# Fitting a nanobody around a Rieske domain's tryptophan

A tryptophan sits in a surface loop of this target, a Rieske domain-containing protein from Pseudomonadota, offering a broad aromatic face to a binder. The binder here was a nanobody of 118 residues. All structures and outcomes below are computational predictions, with no affinity measurements behind them.

Target sequence: MSDWTPIGNRDQVAPEWPLAATVGTLAIGVYEVDGALHAIEDICPHAQARLSEGFIEGCEVECPLHNAVFDVTSGKHLRGEPCRDVKTFAVRVVDGRVEVQAPG

Starting nanobody: QVQLQESGGGLVQAGGSLRLSCAASGYTFSTNPMGWYRQAPGKEREFVAAISSYGITNYADSVKGRFTISRDNAKNTVYLQMNSLKPEDTAVYYCAAKVLGRNYVTYWGQGTQVTVSS

Predicted structure:
Amino acid sequence: MSDWTPIGNRDQVAPEWPLAATVGTLAIGVYEVDGALHAIEDICPHAQARLSEGFIEGCEVECPLHNAVFDVTSGKHLRGEPCRDVKTFAVRVVDGRVEVQAPG
Amino acid sequence: QVQLQESGGGLVQAGGSLRLSCAASGYTFSTNPMGWYRQAPGKEREFVAAISSYGITNYADSVKGRFTISRDNAKNTVYLQMNSLKPEDTAVYYCAAKVLGRNYVTYWGQGTQVTVSS
């Protein structure tokens, strides 16, 4: 069972500029889509790049190094360089803080 | 200590241009993303543009095609070139840095006023 980990404040997340953090050994990025927050792995499976520093359009993020595109709401690989889907994590806002729950 | 110092704001007529600069110190500039926010009187601070450590840029829809964010890692400086300015661009513009420690921490500059007259 995983506990909730605070990783930053809600005002650090914008639709065009997500929030990255490390929880234990997991790199996680938090994205805003239509006012709701979504958390996915931040390291691109294809290369050692931070997805949260890639191109963002709507619910999609493109890896800055290898044109792989992921849906941030589901973690699914959509197109570009073949690679696995990224994992998703539960995310919530408590007293203005963004918290994520990594799997145990 | 992380310090961010904006410059280049001022009064300009609609249709004009301004270039904002933000000098950064106290951290490793080249490996951390930078951005610009703005706040008009009576409104919430809103995102304008960001540039990643990879050079990837993202813009708010309201400024796409008119504003260009860039960075010069040799000078530890991020820029915002603002063209075709409109009265609705009037705001205090803040430089922002997301600096990696355990998590990314956002640091803000003091802001520079941009006023666009009609």
């Amino acid at each position: 069972m995983s506990d909730w980990t605070p990783i930053g404040n809600r005002d650090q997340v914008a639709p065009e500029w997500p929030l990255a953090a490390t929880v234990g050994t997991l790199a996680i990025g938090v994205y805003e889509v239509d006012g709701a927050l979504h958390a996915i792995e931040d390291i691109c499976p294809h290369a050692q790049a931070r997805l949260s520093e890639g191109f963002i359009e709507g619910c999609e993020v493109e890896c800055p190094l290898h044109n792989a595109v992921f849906d941030v709401t589901s973690g699914k690989h959509l197109r570009g360089e073949p690679c696995r889907d990224v994992k998703t994590f539960a995310v919530r806002v408590v007293d203005g803080r963004v918290e994520v729950q990594a799997p145990g | 200590q992380v310090q961010l110092q904006e410059s280049g704001g001022g009064l300009v007529q609609a249709g004009g241009s301004l270039r904002l600069s933000c000098a950064a110190s106290g951290y490793t500039f080249s490996t951390n993303p930078m951005g610009w926010y703005r706040q008009a009187p009576g409104k919430e601070r809103e995102f304008v543009a960001a540039i990643s450590s990879y050079g990837i840029t993202n813009y708010a829809d309201s400024v796409k095609g008119r504003f260009t964010i860039s960075r010069d890692n040799a000078k530890n400086t991020v820029y915002l070139q603002m063209n075709s300015l409109k009265p609705e661009d009037t705001a205090v513009y803040y430089c922002a840095a997301k600096v990696l420690g355990r998590n990314y921490v956002t640091y803000w500059g003091q802001g520079t006023q941009v006023t666009v007259s009609s």

Numbering runs sequentially along each chain, without an antibody numbering scheme.

In the starting model, the nanobody surrounded that tryptophan, W17, with P33, Y37, F47, A50, A96 and K98. Its CDR2 loop lay along the target's E53, G54 and F55 and reached P64 and L65. CDR3 met the target's Q12 and the strand carrying A20 to T22.

A script chose the mutations. Each mutant was built on and compared with the best design so far, called the reference.

## 1. M34→F

With M34→F in CDR1, predicted affinity was essentially unchanged. Both side chains only grazed the target's W17, so the ring added nothing obvious. Elsewhere, the nanobody's Y104 traded target A20 for P6 and G8, and its N103 picked up I7. The starting design remained the reference.

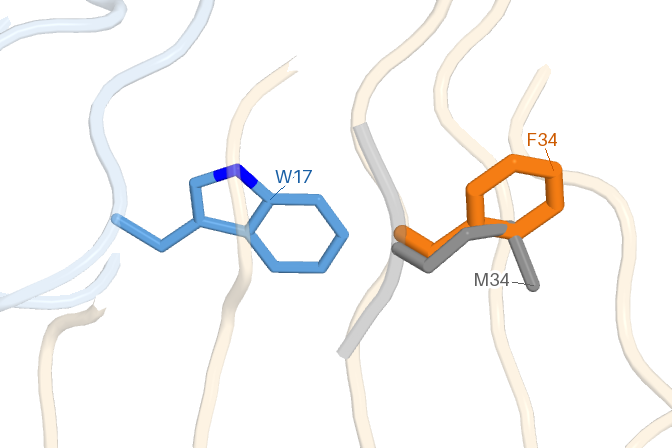
M34→F beside target W17, with the old side chain gray, the new one orange and target residues blue, as in all the close-ups. The close-ups each come from a single predicted structure, whose polar contacts are dashed; the text goes by what most predictions agree on, which may be fewer bonds.

## 2. P33→S, N58→Y and K98→G

This mutant, altered in all three CDRs, was far inferior by the score. P33 had rested against the target's W17 and E53, N58 had hydrogen-bonded to the backbone of target G54 and I56, and K98 to that of Q12, W17 and P18. Glycine cannot replace lysine's reach, but without a reliable model of the complex, no single mutation could be blamed.

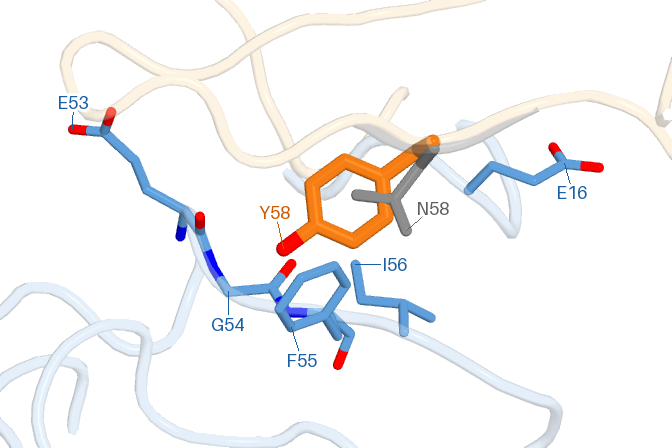
N58→Y laid onto the reference pose, near target E16, G54 and I56.

## 3. S53→Q

S53→Q in CDR2 left predicted affinity about level. Glutamine kept both the backbone and side-chain hydrogen bonds that serine made to the target's E53, and added some packing against it. A small polar residue apparently sufficed, and serine stayed.

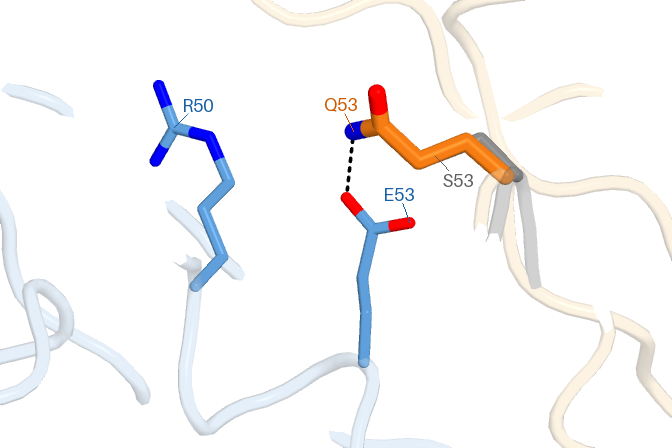
S53→Q with target R50 and E53.

## 4. S53→R and I56→L

Predicted affinity was much lower with this CDR2 pair. The nanobody's S53 had bonded to target E53, while its I56 lay on G54, F55 and P64. Arginine beside a glutamate looks attractive, and leucine resembles isoleucine, yet the mutant could not be placed with confidence. Either change might have been responsible.

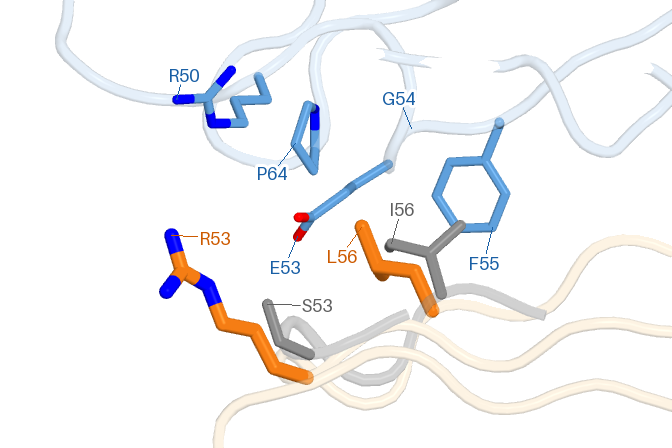
S53→R and I56→L near target R50, E53, F55 and P64.

## 5. Y54→E and Y59→F

Together, these CDR2 mutations were far inferior by the score. Y54 had covered the target's A49, E53, P64 and L65 and hydrogen-bonded to the R50 backbone, whereas Y59 only brushed E16. Putting a negative charge on a largely nonpolar patch beside a glutamate is the likelier problem, although neither mutation was isolated and no trustworthy pose emerged.

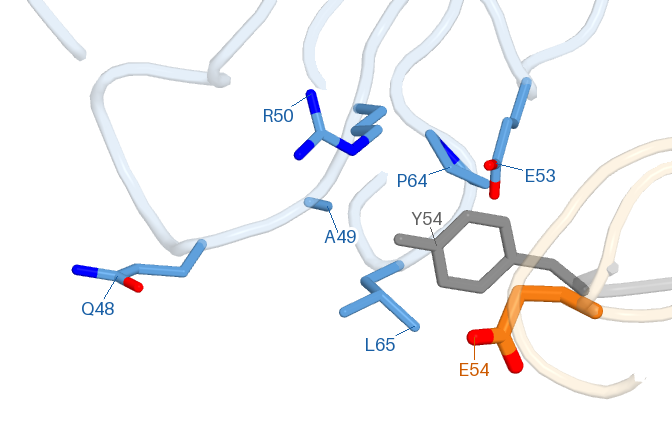
Y54→E with target R50, E53, P64 and L65.

## 6. S53→N and N58→V

This mutant, also in CDR2, had much lower predicted affinity. Asparagine could in principle preserve serine's bonds to target E53, while valine has no polar group to bond with the backbone of target G54 and I56. The binding mode was too uncertain to show whether that loss, valine's branched shape or the new asparagine mattered.

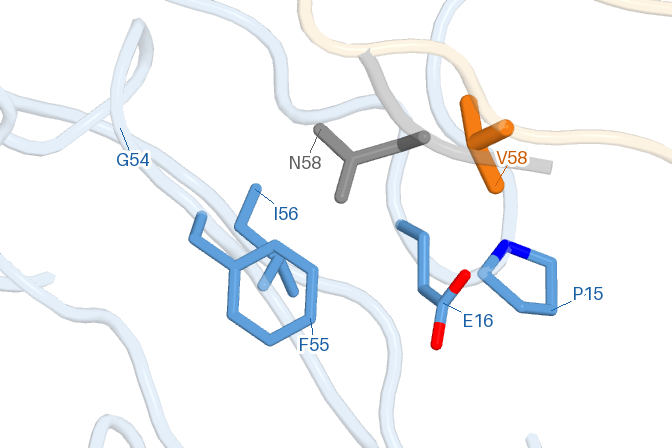
N58→V near target E16, G54 and I56.

## 7. G35→R

On its own, G35→R in CDR1 lowered predicted affinity sharply. The glycine made only glancing contact with the target's W17, among the nanobody residues enclosing that ring. The mutant gave no dependable pose, but a long, charged side chain plausibly took up space the tryptophan needed. A position with little contact can still be intolerant.

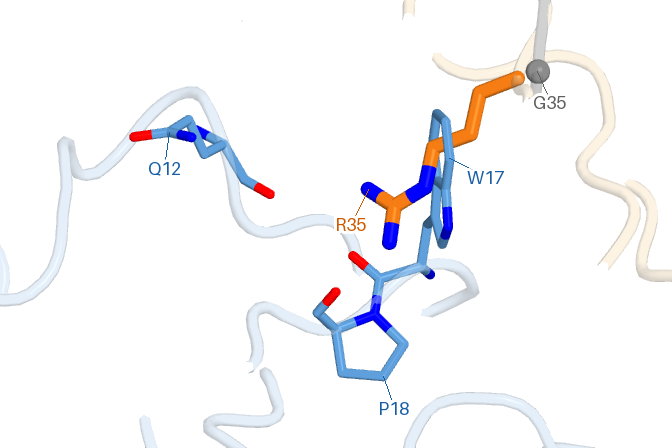
G35→R laid onto the reference pose, with target Q12, W17 and P18.

## 8. L100→Y

L100→Y in CDR3 gave higher predicted affinity. Leucine had scarcely reached the target's R50. Tyrosine packed against A20, R50 and E53 and hydrogen-bonded to E53, while the nanobody's Y104 left A20 for I7. A ring with a polar tip probably suited this mixture of nonpolar surface and charged groups. This mutant became the reference.

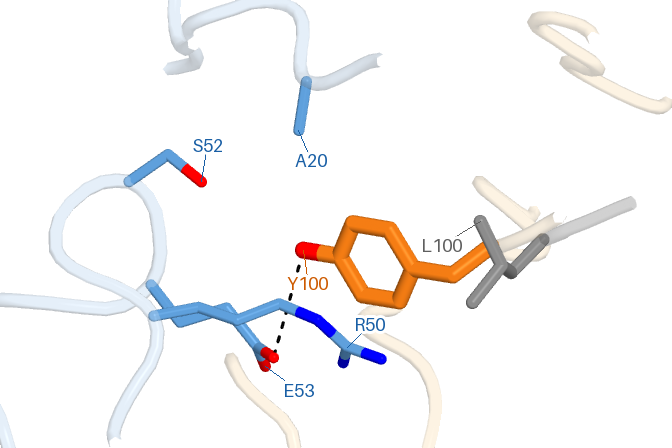
L100→Y among target A20, R50 and E53.

## 9. P33→N

The CDR1 mutant P33→N was inferior by the score. Asparagine still touched the target's W17 and added E53, though the nanobody's Y104 lost its contact with I7. These shifts do not clearly explain the drop. Proline's rigid, nonpolar ring may simply be a better neighbor for tryptophan, and it was retained.

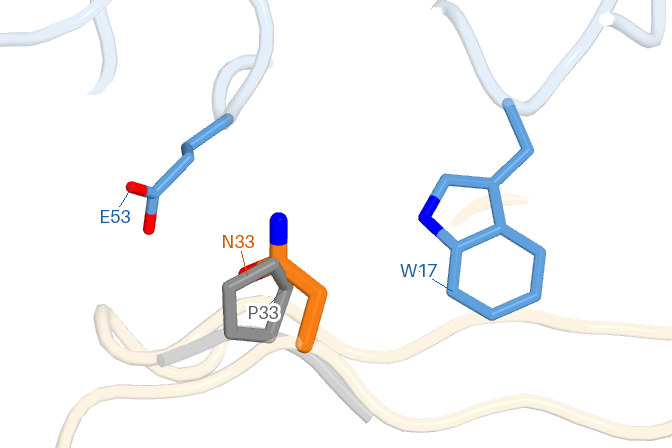
P33→N with target W17 and E53.

## 10. Y104→G

Predicted affinity was higher with Y104→G in CDR3. Tyrosine had lain across the target's P6, I7 and G8. Glycine gave up that packing and made a backbone-to-backbone hydrogen bond with I7, a strand residue. Removing the side chain seems to have let the two main chains meet. The mutation joined Y100 in the reference.

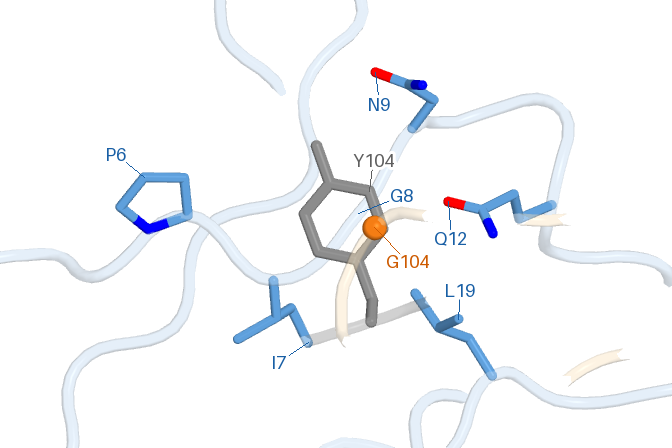
Y104→G beside target P6, I7 and G8.

## 11. K98→F

K98→F in CDR3 was far inferior by the score. Lysine had lain against the target's W17 and donated hydrogen bonds to the backbone of Q12 and P18. Phenylalanine can pack, but its side chain donates no such bonds, which may be why the prediction found no convincing arrangement.

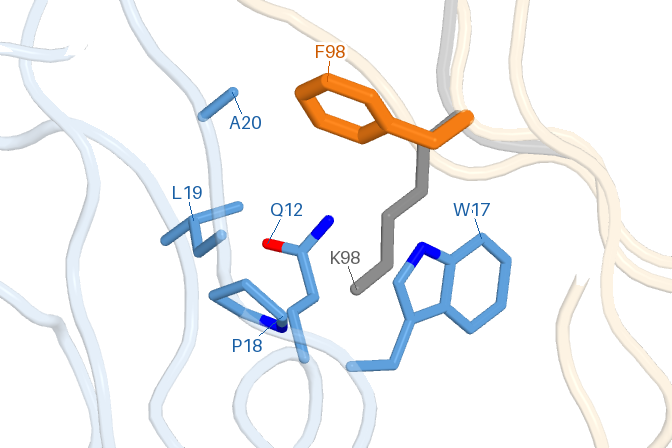
K98→F laid onto the reference pose, with target Q12, W17 and P18.

## 12. K98→R

At the same position, K98→R raised predicted affinity. Arginine preserved the bonds to the target's Q12 and P18 backbone and the contact with W17, and it also packed against Q12. Its flat, positively charged tip offers several donors and a broader surface, which probably fitted this spot better. R98 was carried forward.

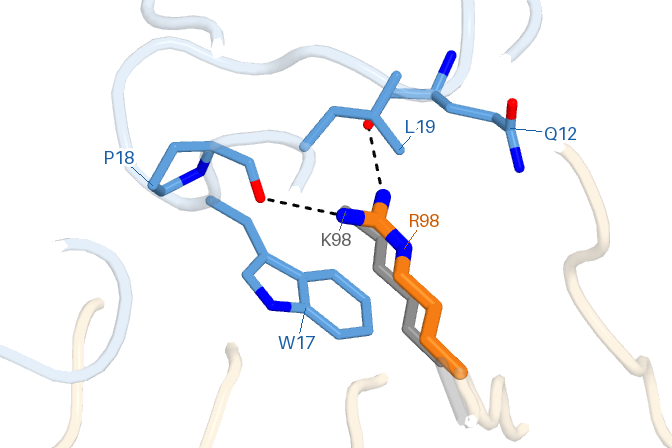
K98→R with target Q12, W17 and P18.

## 13. I56→V, Y59→V and R102→E

This triple mutant was superior by the score. In CDR2, the shorter V56 kept the target's G54 and F55 but let go of P64, and neighboring N58 gained a bond to the G54 backbone. Position 59 still only skimmed target E16, and position 102 in CDR3 had no consistent contact with either charge. The contacts leave the source of the gain unclear, and all three mutations entered the reference.

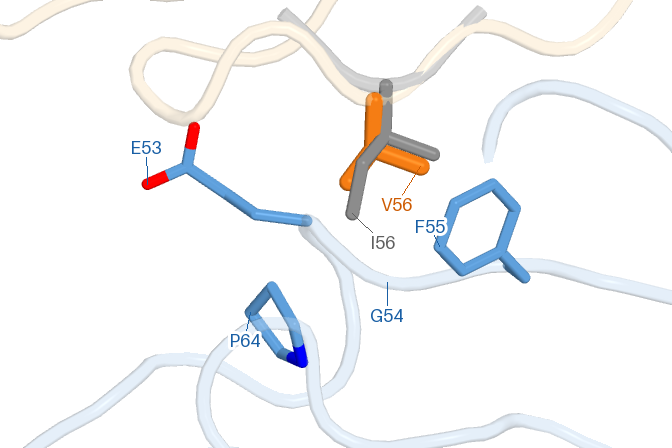
I56→V with target G54, F55 and P64.

## 14. P33→K, N58→Y and G104→Y

With one mutation in each CDR, this mutant had much lower predicted affinity. It placed a charge where P33 met the target's W17, a bulky ring where N58 bonded to the G54 and I56 backbone, and another ring where G104 now bonded to both I7 and Q12. The complex could not be modelled reliably, leaving their shares unresolved.

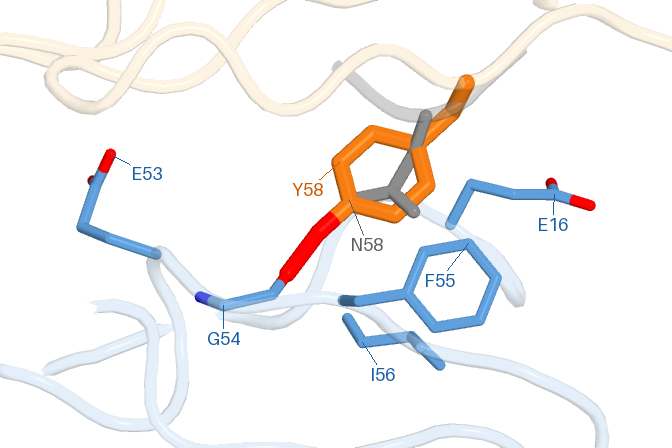
N58→Y near target E16, G54 and I56.

## 15. V56→I and G104→Y

Reverting these CDR2 and CDR3 positions was inferior by the score. Isoleucine regained the target's P64. Tyrosine packed on P6 and I7 and bonded to the P6 backbone, but glycine's bonds to I7 and Q12 disappeared. That echoed mutant 10, although the isoleucine could also have contributed. Neither reversion was kept.

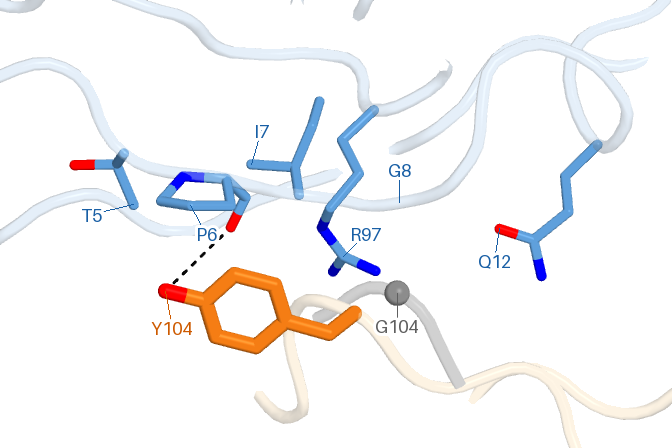
G104→Y with target P6, I7 and Q12.

## 16. R98→K

Returning to lysine in CDR3 lowered predicted affinity. K98 bonded to the backbone of target Q12, W17 and P18, but lacked arginine's packing on Q12, which the nanobody's T106 took up. Its N103 also lost contact with target A21 and T22. Arginine may therefore help position the rest of the loop, and it stayed.

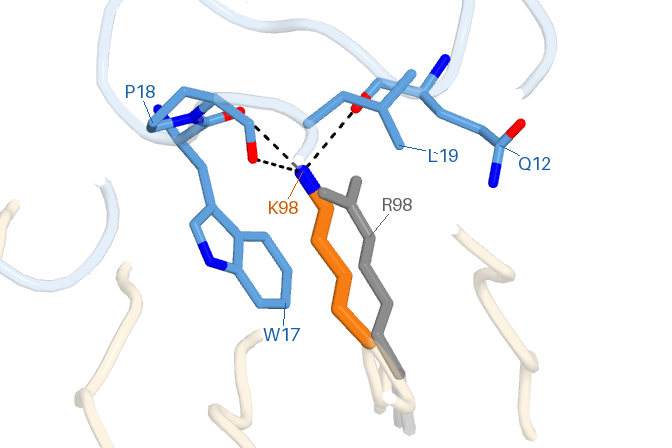
R98→K with target Q12, W17 and P18.

## 17. Y54→M and N58→G

This CDR2 pair was superior by the score. Methionine kept the target's P64 and L65, a good match for a flexible nonpolar chain, and dropped E53. Glycine surrendered the bonds to the target's G54 and I56 backbone and only grazed E16, while framework D61 came near that like-charged glutamate. These contacts do not explain the gain, though CDR2 may have settled more comfortably with less bulk. Both mutations were adopted, with neither tested alone.

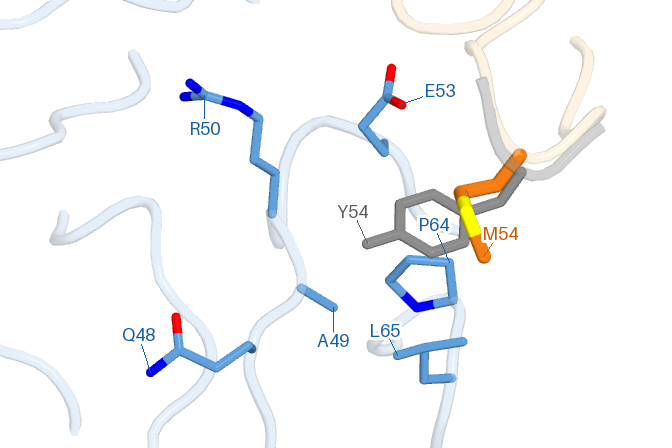
Y54→M with target E53, P64 and L65.

## 18. R98→W

Predicted affinity was far lower with R98→W in CDR3, and the pose was unreliable. Arginine had bonded to the target's Q12 and P18 backbone while lying against Q12 and W17. Tryptophan is rigid, uncharged and has just one side-chain donor. As with phenylalanine, an aromatic ring apparently could not replace a flexible, positively charged chain.

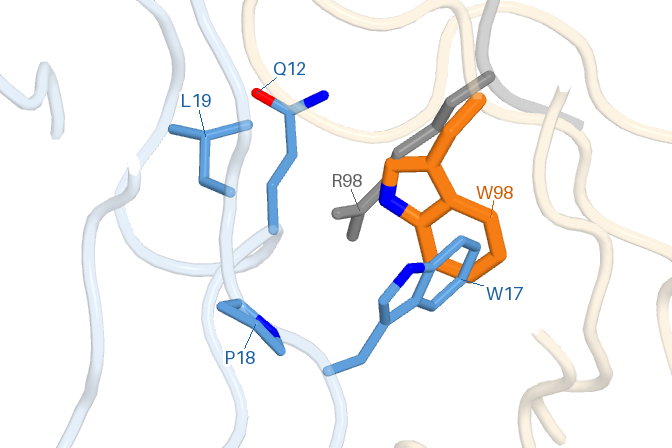
R98→W laid onto the reference pose, with target Q12, W17 and P18.

## 19. G104→Y

Made alone, G104→Y in CDR3 was inferior by the score. Tyrosine covered the target's P6, I7 and G8 and bonded to the P6 backbone, at the expense of glycine's main-chain bonds to I7 and Q12. Close backbone pairing again seemed worth more than the ring's packing, so glycine remained.

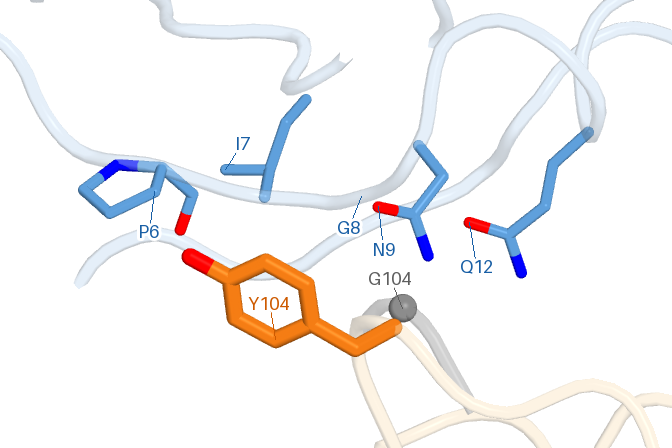
G104→Y with target P6, I7, G8 and Q12.

## What this target wants

The best design was mutant 17, with a confidently modelled interface and far higher predicted affinity than the start. It carried Y54→M, I56→V, N58→G, Y59→V, K98→R, L100→Y, R102→E and Y104→G.

Final nanobody: QVQLQESGGGLVQAGGSLRLSCAASGYTFSTNPMGWYRQAPGKEREFVAAISSMGVTGVADSVKGRFTISRDNAKNTVYLQMNSLKPEDTAVYYCAARVYGENGVTYWGQGTQVTVSS

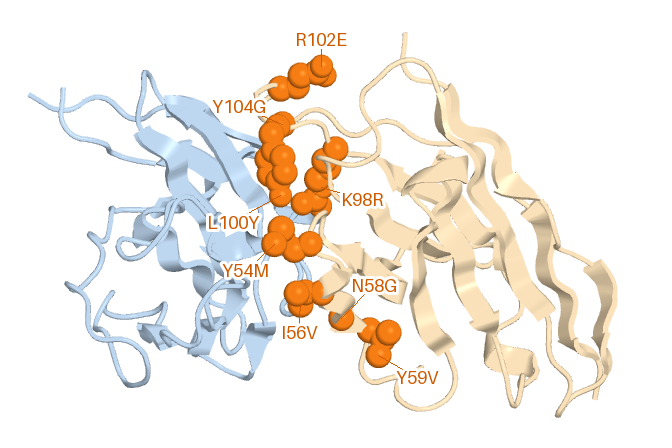
The final complex, with the target pale blue, the nanobody pale orange and side chains that differ from the start as orange spheres.

The predictions favor a largely nonpolar cradle for the target's W17, formed by the nanobody's P33, Y37, F47, A50 and A96, with G35 left small. In CDR3, they favor arginine at 98 to reach the target's Q12 and P18 backbone, tyrosine at 100 to span A20, R50 and E53, and glycine at 104 to pair with the I7 main chain. Each of those three preferences rests on single mutations.

In CDR2, the models place small polar residues at 52 and 53 against the target's E53, with glutamine also tolerated at 53. They accommodate methionine at 54 on P64 and L65, valine at 56 on G54 and F55, and glycine at 58, though these were only tested in combinations.

The predictions argue against aromatic rings at 98, tyrosine at 104, arginine at 35 and asparagine at 33. More tentatively, they discourage a negative charge at 54 and tyrosine or valine at 58.